# Side-chain changes in a minibinder against ribosomal protein bL21

A lysine projected from one strand of the target and formed salt bridges with a pair of aspartates on the starting binder. The target was the large ribosomal subunit protein bL21 of Mycolicibacterium smegmatis, and the binder was a 91-residue minibinder. All structures and binding outcomes described here were computed, and none was measured experimentally.

Target sequence: ATYAIVKTGGKQYKVAAGDVVKVEKLDSEPGASVSLPVALVVDGANVTSKADDLAKVAVTAEVLEHTKGPKIRIHKFKNKTGYHKRQGHRQQLTVLKVTGIK

Starting binder: HSHEERRRARARKLVKSIRKLVAALREDMAEARAEARRDGPEGREALANARDIARDIAQDGKRLVRQNAGDLTPAERRELMSLFNNFINSL

Computed backbone of the complex, before any changes:
Amino acid sequence: ATYAIVKTGGKQYKVAAGDVVKVEKLDSEPGASVSLPVALVVDGANVTSKADDLAKVAVTAEVLEHTKGPKIRIHKFKNKTGYHKRQGHRQQLTVLKVTGIK
Amino acid sequence: HSHEERRRARARKLVKSIRKLVAALREDMAEARAEARRDGPEGREALANARDIARDIAQDGKRLVRQNAGDLTPAERRELMSLFNNFINSL
Repeated sequence: ATYAIVKTGGKQYKVAAGDVVKVEKLDSEPGASVSLPVALVVDGANVTSKADDLAKVAVTAEVLEHTKGPKIRIHKFKNKTGYHKRQGHRQQLTVLKVTGIK
Repeated sequence: HSHEERRRARARKLVKSIRKLVAALREDMAEARAEARRDGPEGREALANARDIARDIAQDGKRLVRQNAGDLTPAERRELMSLFNNFINSL
């Protein structure tokens, strides 16, 4: 089966058609179709890895929703008092449905 | 002898493809490491992400070698497994 490595938001994802993946937040709205930059395509014994060849490949996906990841605790310090304070932080994510690798 | 010729052709193609795959994985990891040298927590997270994906692809490759072992010579099997194992150990 064909899979690709895509790069977006400074991260990589291994995807195949029909996969649902959570990526760093994209600006596109739910329902939109997006293309993802491709770093590698593997189809059994067929490997596409050269930039000129990869430029001919498109990985397409549909934006399903925007969501947030789990809360991450962040410590703050006040030097004068040694006081500790925790803040919640959640990564902003976009859920994609991969529609094709061509 | 026609069956043998086709089997050897499949084996040679697989050997070439796996060499190409491992080379591409090494290039991708070199790029990921270079990018991570820029300071910041995002760089470390991105490198860990790239390692996990590369390991997964290499493990898939080892399964492919095992699935096709009947077409490969013992020397070919050893070379291909060594390529993946050496790559995984380098991560």

That lysine was target K14, and its partners were D56 and D60 in binder helix 2. The same helix laid I53 against target Q12 and Y13, and I57 against target Y3 and I5. Helix 1 met target A45 and V47 and, farther along, presented acidic side chains to target K7. Each mutant was made from the best design so far and compared with it.

(1) The mutation K20→T, in binder helix 1, made the modelled interaction slightly stronger. Lysine had rested against target V47 and hydrogen-bonded to its backbone, whereas threonine only grazed target V47 and S49. These reduced contacts did not explain the small gain. T20 was carried forward.

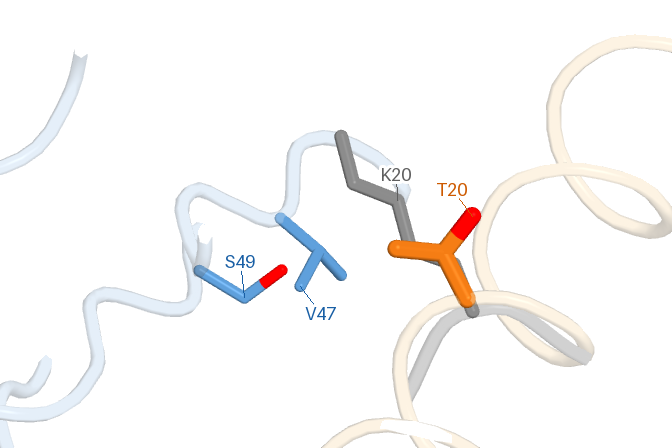
Binder K20→T beside target V47 and S49, with the old side chain in gray, the new one in orange and target residues in blue. In every panel, a dashed line is a polar contact in that particular model; the text follows the consensus of the predictions, so the two can differ.

(2) With I53→V in binder helix 2, the modelled interaction was essentially unchanged. Valine, a methyl group smaller, lay against target Q12 as isoleucine had. Elsewhere, binder S17 exchanged its contacts with target A45 for packing against V47. Isoleucine was retained.

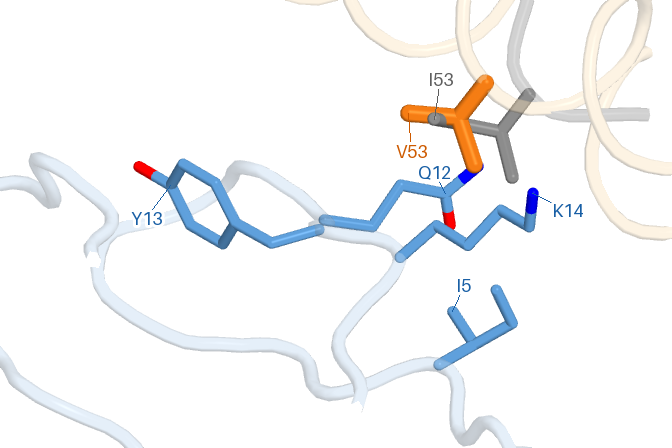
Binder I53→V with target I5, Q12, Y13 and K14.

(3) The helix 1 mutation K13→S weakened the modelled interaction. In the best design so far, binder K13 donated a hydrogen bond to target N46. Serine, probably too short to span the gap, made no lasting contact, and binder L64 also left target G44. The mutant was set aside.

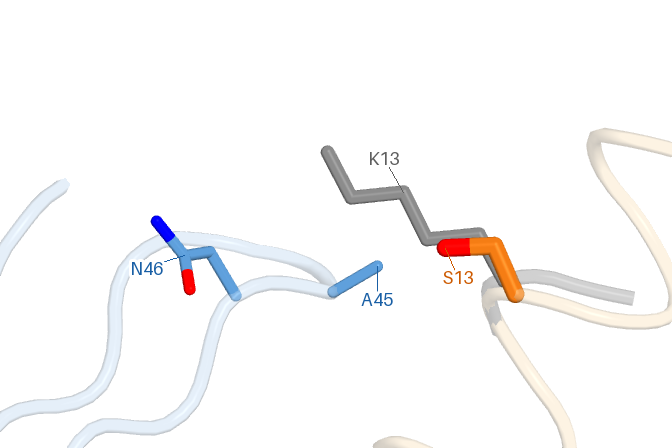
Binder K13→S with target A45 and N46.

(4) Q67→E, in binder helix 2, made no appreciable difference to the modelled interaction. Neither side chain held a stable contact with the target, which may explain why the added charge was tolerated. Binder E45 gained a hydrogen bond to target Q91 but also approached the like-charged target E24. The mutation was not kept.

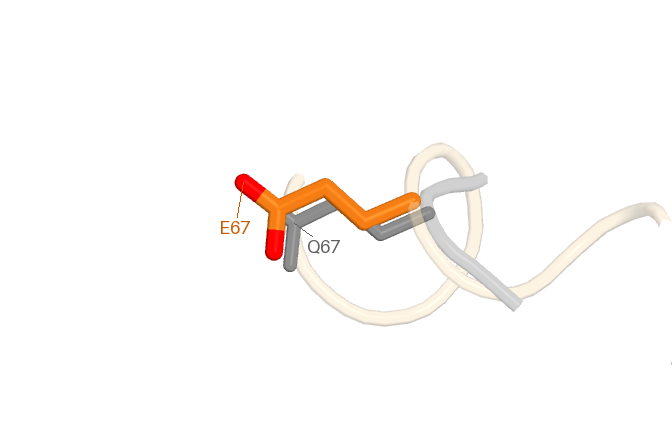
Binder Q67→E, with no target residue near enough to be drawn.

(5) The modelled interaction became weaker with binder K13→Q. Glutamine can donate hydrogen bonds, yet it merely brushed target A45 and did not replace the bond to N46. Binder L64 again lost target G44. Polarity alone appeared insufficient here, and lysine stayed.

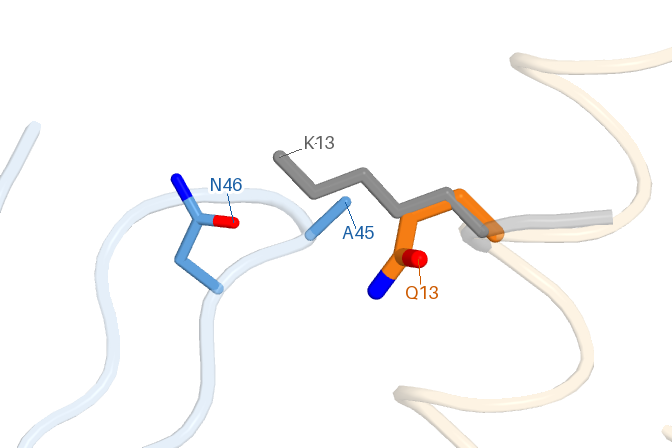
Binder K13→Q with target A45 and N46.

(6) A mutant combining S17→W and L21→P in helix 1 had a much weaker modelled interaction and was discarded. Binder S17 had hydrogen-bonded to the backbone of target A45, and binder L21 had nestled against target L40 and V47. The mutant could not be placed reliably on the target. Tryptophan might have crowded the loop, and proline, lacking a backbone NH, might have distorted the helix, but the pair did not separate these effects.

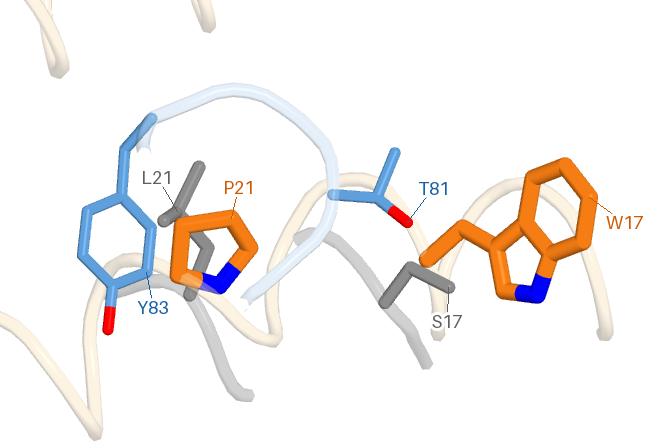
Binder S17→W and L21→P, with the old binder overlaid on the new pose and target T81 and Y83 drawn.

(7) On its own, binder S17→W weakened the modelled interaction greatly. Tryptophan spread across target V42 and G44 through V47 and hydrogen-bonded to the backbone of D43. However, binder K13, L14 and L64 lost their respective contacts with target N46, A45 and G44. The large ring seemed to gain its contacts by displacing those of other residues, so the result suggested limited room beside this loop. Serine remained.

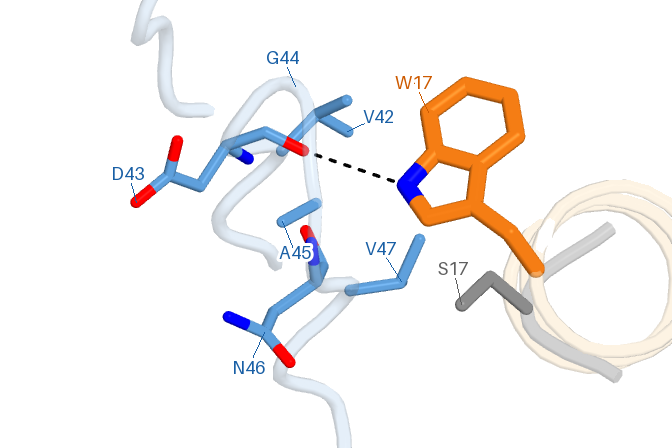
Binder S17→W with the target segment from V42 to V47.

(8) D28→H, in binder helix 1, gave a weaker modelled interaction. Histidine preserved the hydrogen bond to target Q12 and touched I5, but gave up aspartate's salt bridge to K7, as expected of a mostly neutral side chain. Although binder E35 took up target K7, binder K13 and S17 lost their hydrogen bonds to the target. Either kind of loss could have contributed, and D28 was kept.

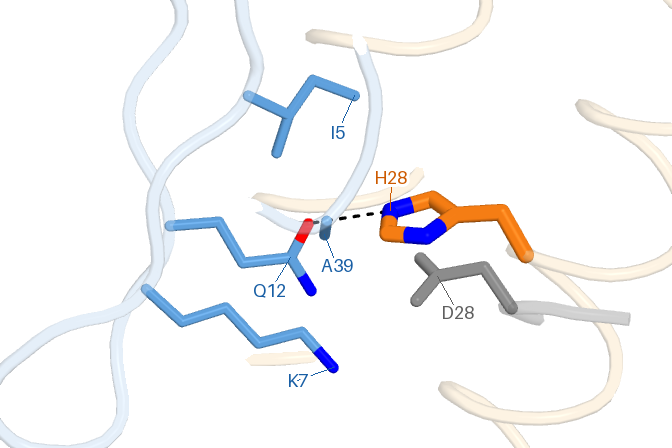
Binder D28→H with target I5, K7, Q12 and A39.

(9) The modelled interaction weakened sharply with I53→F in binder helix 2. Isoleucine had sat against target Q12, while the mutant yielded no dependable binding arrangement. A rigid aromatic ring was probably too large for the space between the helix and the target strands. The mutation was dropped.

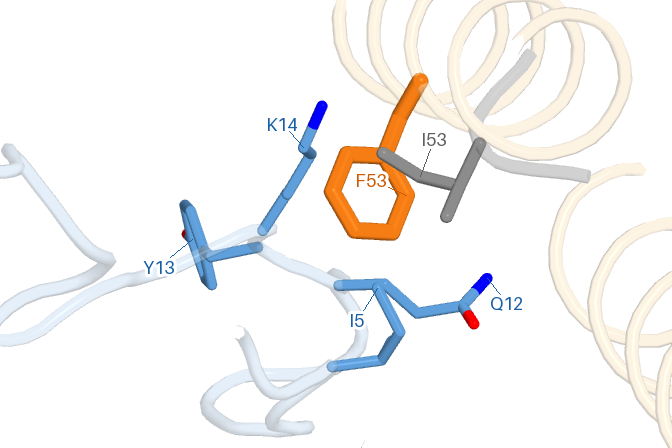
Binder I53→F with target I5, Q12, Y13 and K14.

(10) Together, binder S17→A and I53→V strengthened the modelled interaction. Alanine stayed against target A45 without serine's hydrogen bond, and the contact at binder position 53 shifted from target Q12 to I5. Binder L14 and L64 lost their contacts with the target loop. Since valine alone had been neutral, the gain plausibly came from the small, helix-favoring alanine or from the two acting jointly. Both were carried forward.

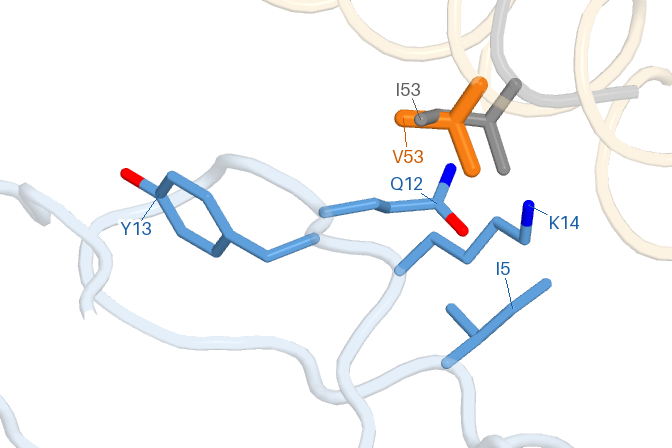
Binder I53→V in the double mutant, with target I5, Q12, Y13 and K14.

(11) D60→W, in binder helix 2, left the modelled interaction far weaker. Aspartate had formed a salt bridge with target K14, and the mutant's position on the target was uncertain. The mutation removed a complementary charge and added considerable bulk, either of which could have been responsible. Aspartate was retained.

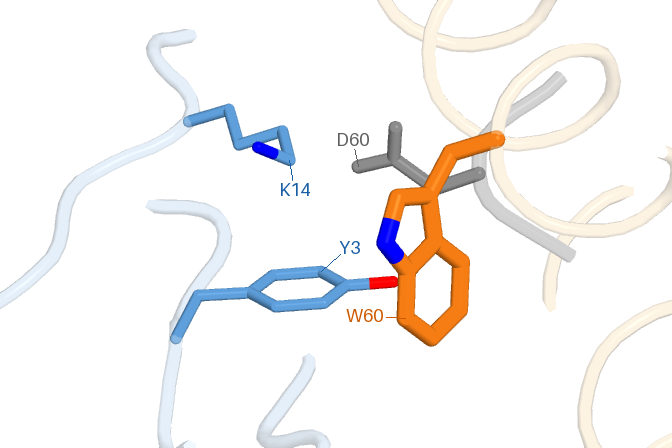
Binder D60→W with target Y3 and K14.

(12) Pairing K13→R in binder helix 1 with E45→A in helix 2 weakened the modelled interaction. Arginine kept the positive charge but lost the bond to target N46 and scarcely reached target A45. Removing the binder's glutamate abolished its packing and salt bridge with target K11, along with its hydrogen bond to target Q91. With polar contacts lost at both sites, neither mutation could be blamed alone, and neither was kept.

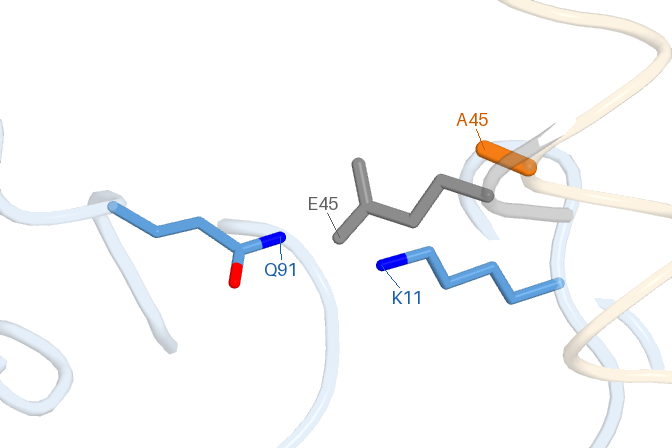
Binder E45→A with target K11 and Q91.

(13) The modelled interaction grew stronger with I57→V in binder helix 2. Valine touched the same target residues as isoleucine, namely Y3, I5 and K14. Meanwhile, binder L21 regained target L40 and binder L64 regained target G44, although binder T20 left target V47. The smaller side chain may have let the helices settle more comfortably against the strands. This mutant became the best design so far.

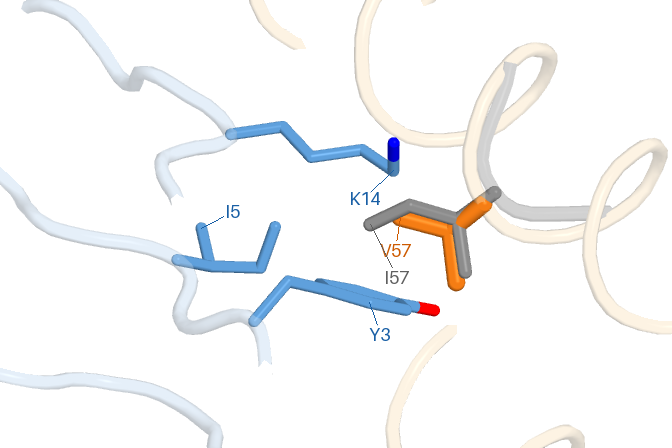
Binder I57→V with target Y3, I5 and K14.

(14) After L21→I in binder helix 1, the modelled interaction stayed about level. Isoleucine kept the contact with target V47 and traded L40 for V42, while binder T20 returned to target V47. This hydrophobic patch apparently accepted either isomer. Leucine was left in place.

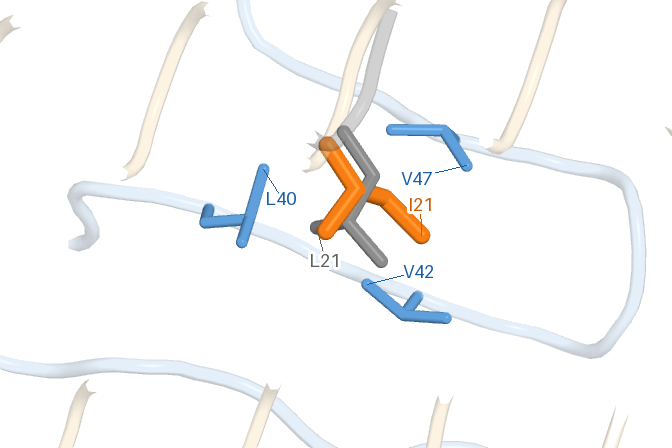
Binder L21→I with target L40, V42 and V47.

(15) Binder K13→Y produced a weaker modelled interaction and was not adopted. Tyrosine maintained the packing against target A45 but lacked the hydrogen bond to N46. Serine, glutamine and arginine had also lost that bond, suggesting that lysine's flexible chain and terminal amine particularly suited this partner.

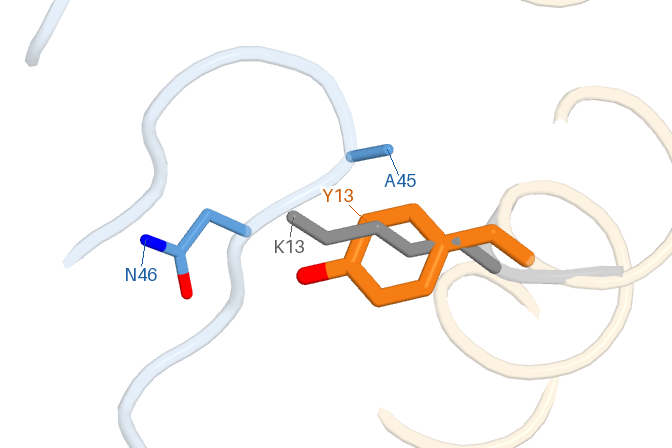
Binder K13→Y with target A45 and N46.

(16) V53→D, in binder helix 2, severely weakened the modelled interaction. Valine had fitted against target I5 and Q12, whereas the aspartate mutant gave no trustworthy complex. The likely cost was stripping water from a carboxylate beside the nonpolar target I5. Valine stayed.

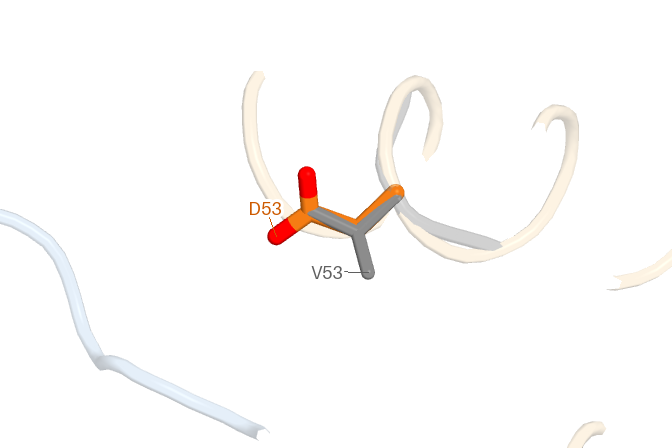
Binder V53→D, with the old binder overlaid on the new pose and no target residue near enough to be drawn.

(17) With binder A17→W and D60→Q combined, the modelled interaction was much weaker. Alanine had touched target A45 and aspartate had paired with target K14, but the mutant could not be positioned with confidence. Tryptophan at position 17 had already been costly alone, so the effect of neutralizing D60 remained unresolved. Both mutations were rejected.

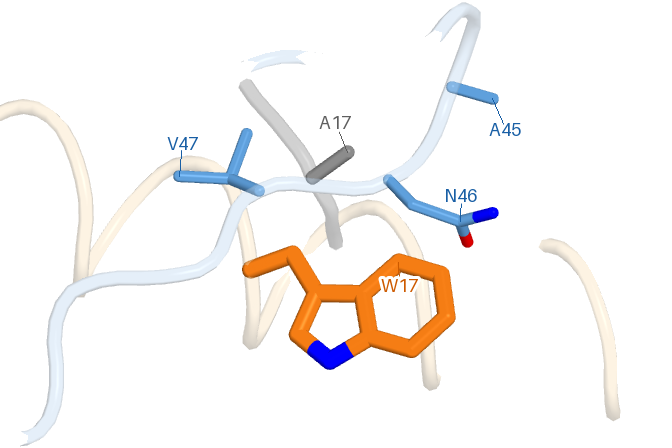
Binder A17→W with target A45, N46 and V47.

The best design overall was mutant 13, which carried S17→A, K20→T, I53→V and I57→V. Its modelled interaction was far stronger than that of the starting binder, and its interface was predicted with confidence.

Final binder: HSHEERRRARARKLVKAIRTLVAALREDMAEARAEARRDGPEGREALANARDVARDVAQDGKRLVRQNAGDLTPAERRELMSLFNNFINSL

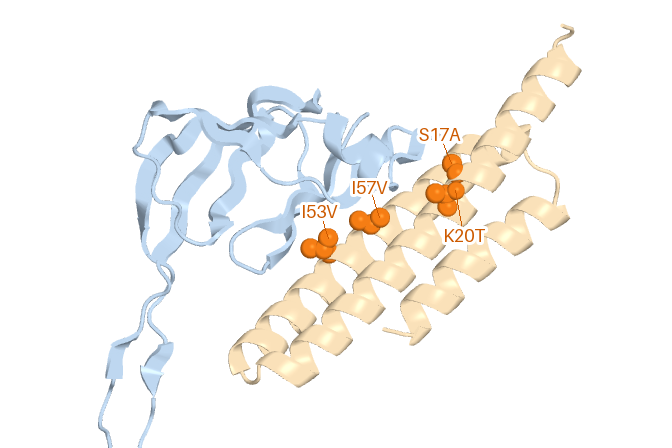
The whole final complex, with the target in pale blue, the binder in pale orange and side chains that differ from the start as orange spheres.

Against this target, the predictions favored compact nonpolar side chains at the center of the interface. Binder V53 and V57 covered the strand surface around target Y3, I5 and Q12, and binder A17 fitted beside the loop at target A45. Either leucine or isoleucine at binder position 21 served the patch around target V47, with threonine slightly preferred to lysine at position 20.

Around that center, the favored design supplied polar partners. Binder K13 hydrogen-bonded to target N46 and binder N49 to the backbone of target Q12, while the acidic binder residues D28, E45 and D60 paired with target K7, K11 and K14, respectively. The predictions argued against replacing binder K13 or D28, placing a negative charge at position 53, or introducing large aromatic rings at positions 17, 53 or 60.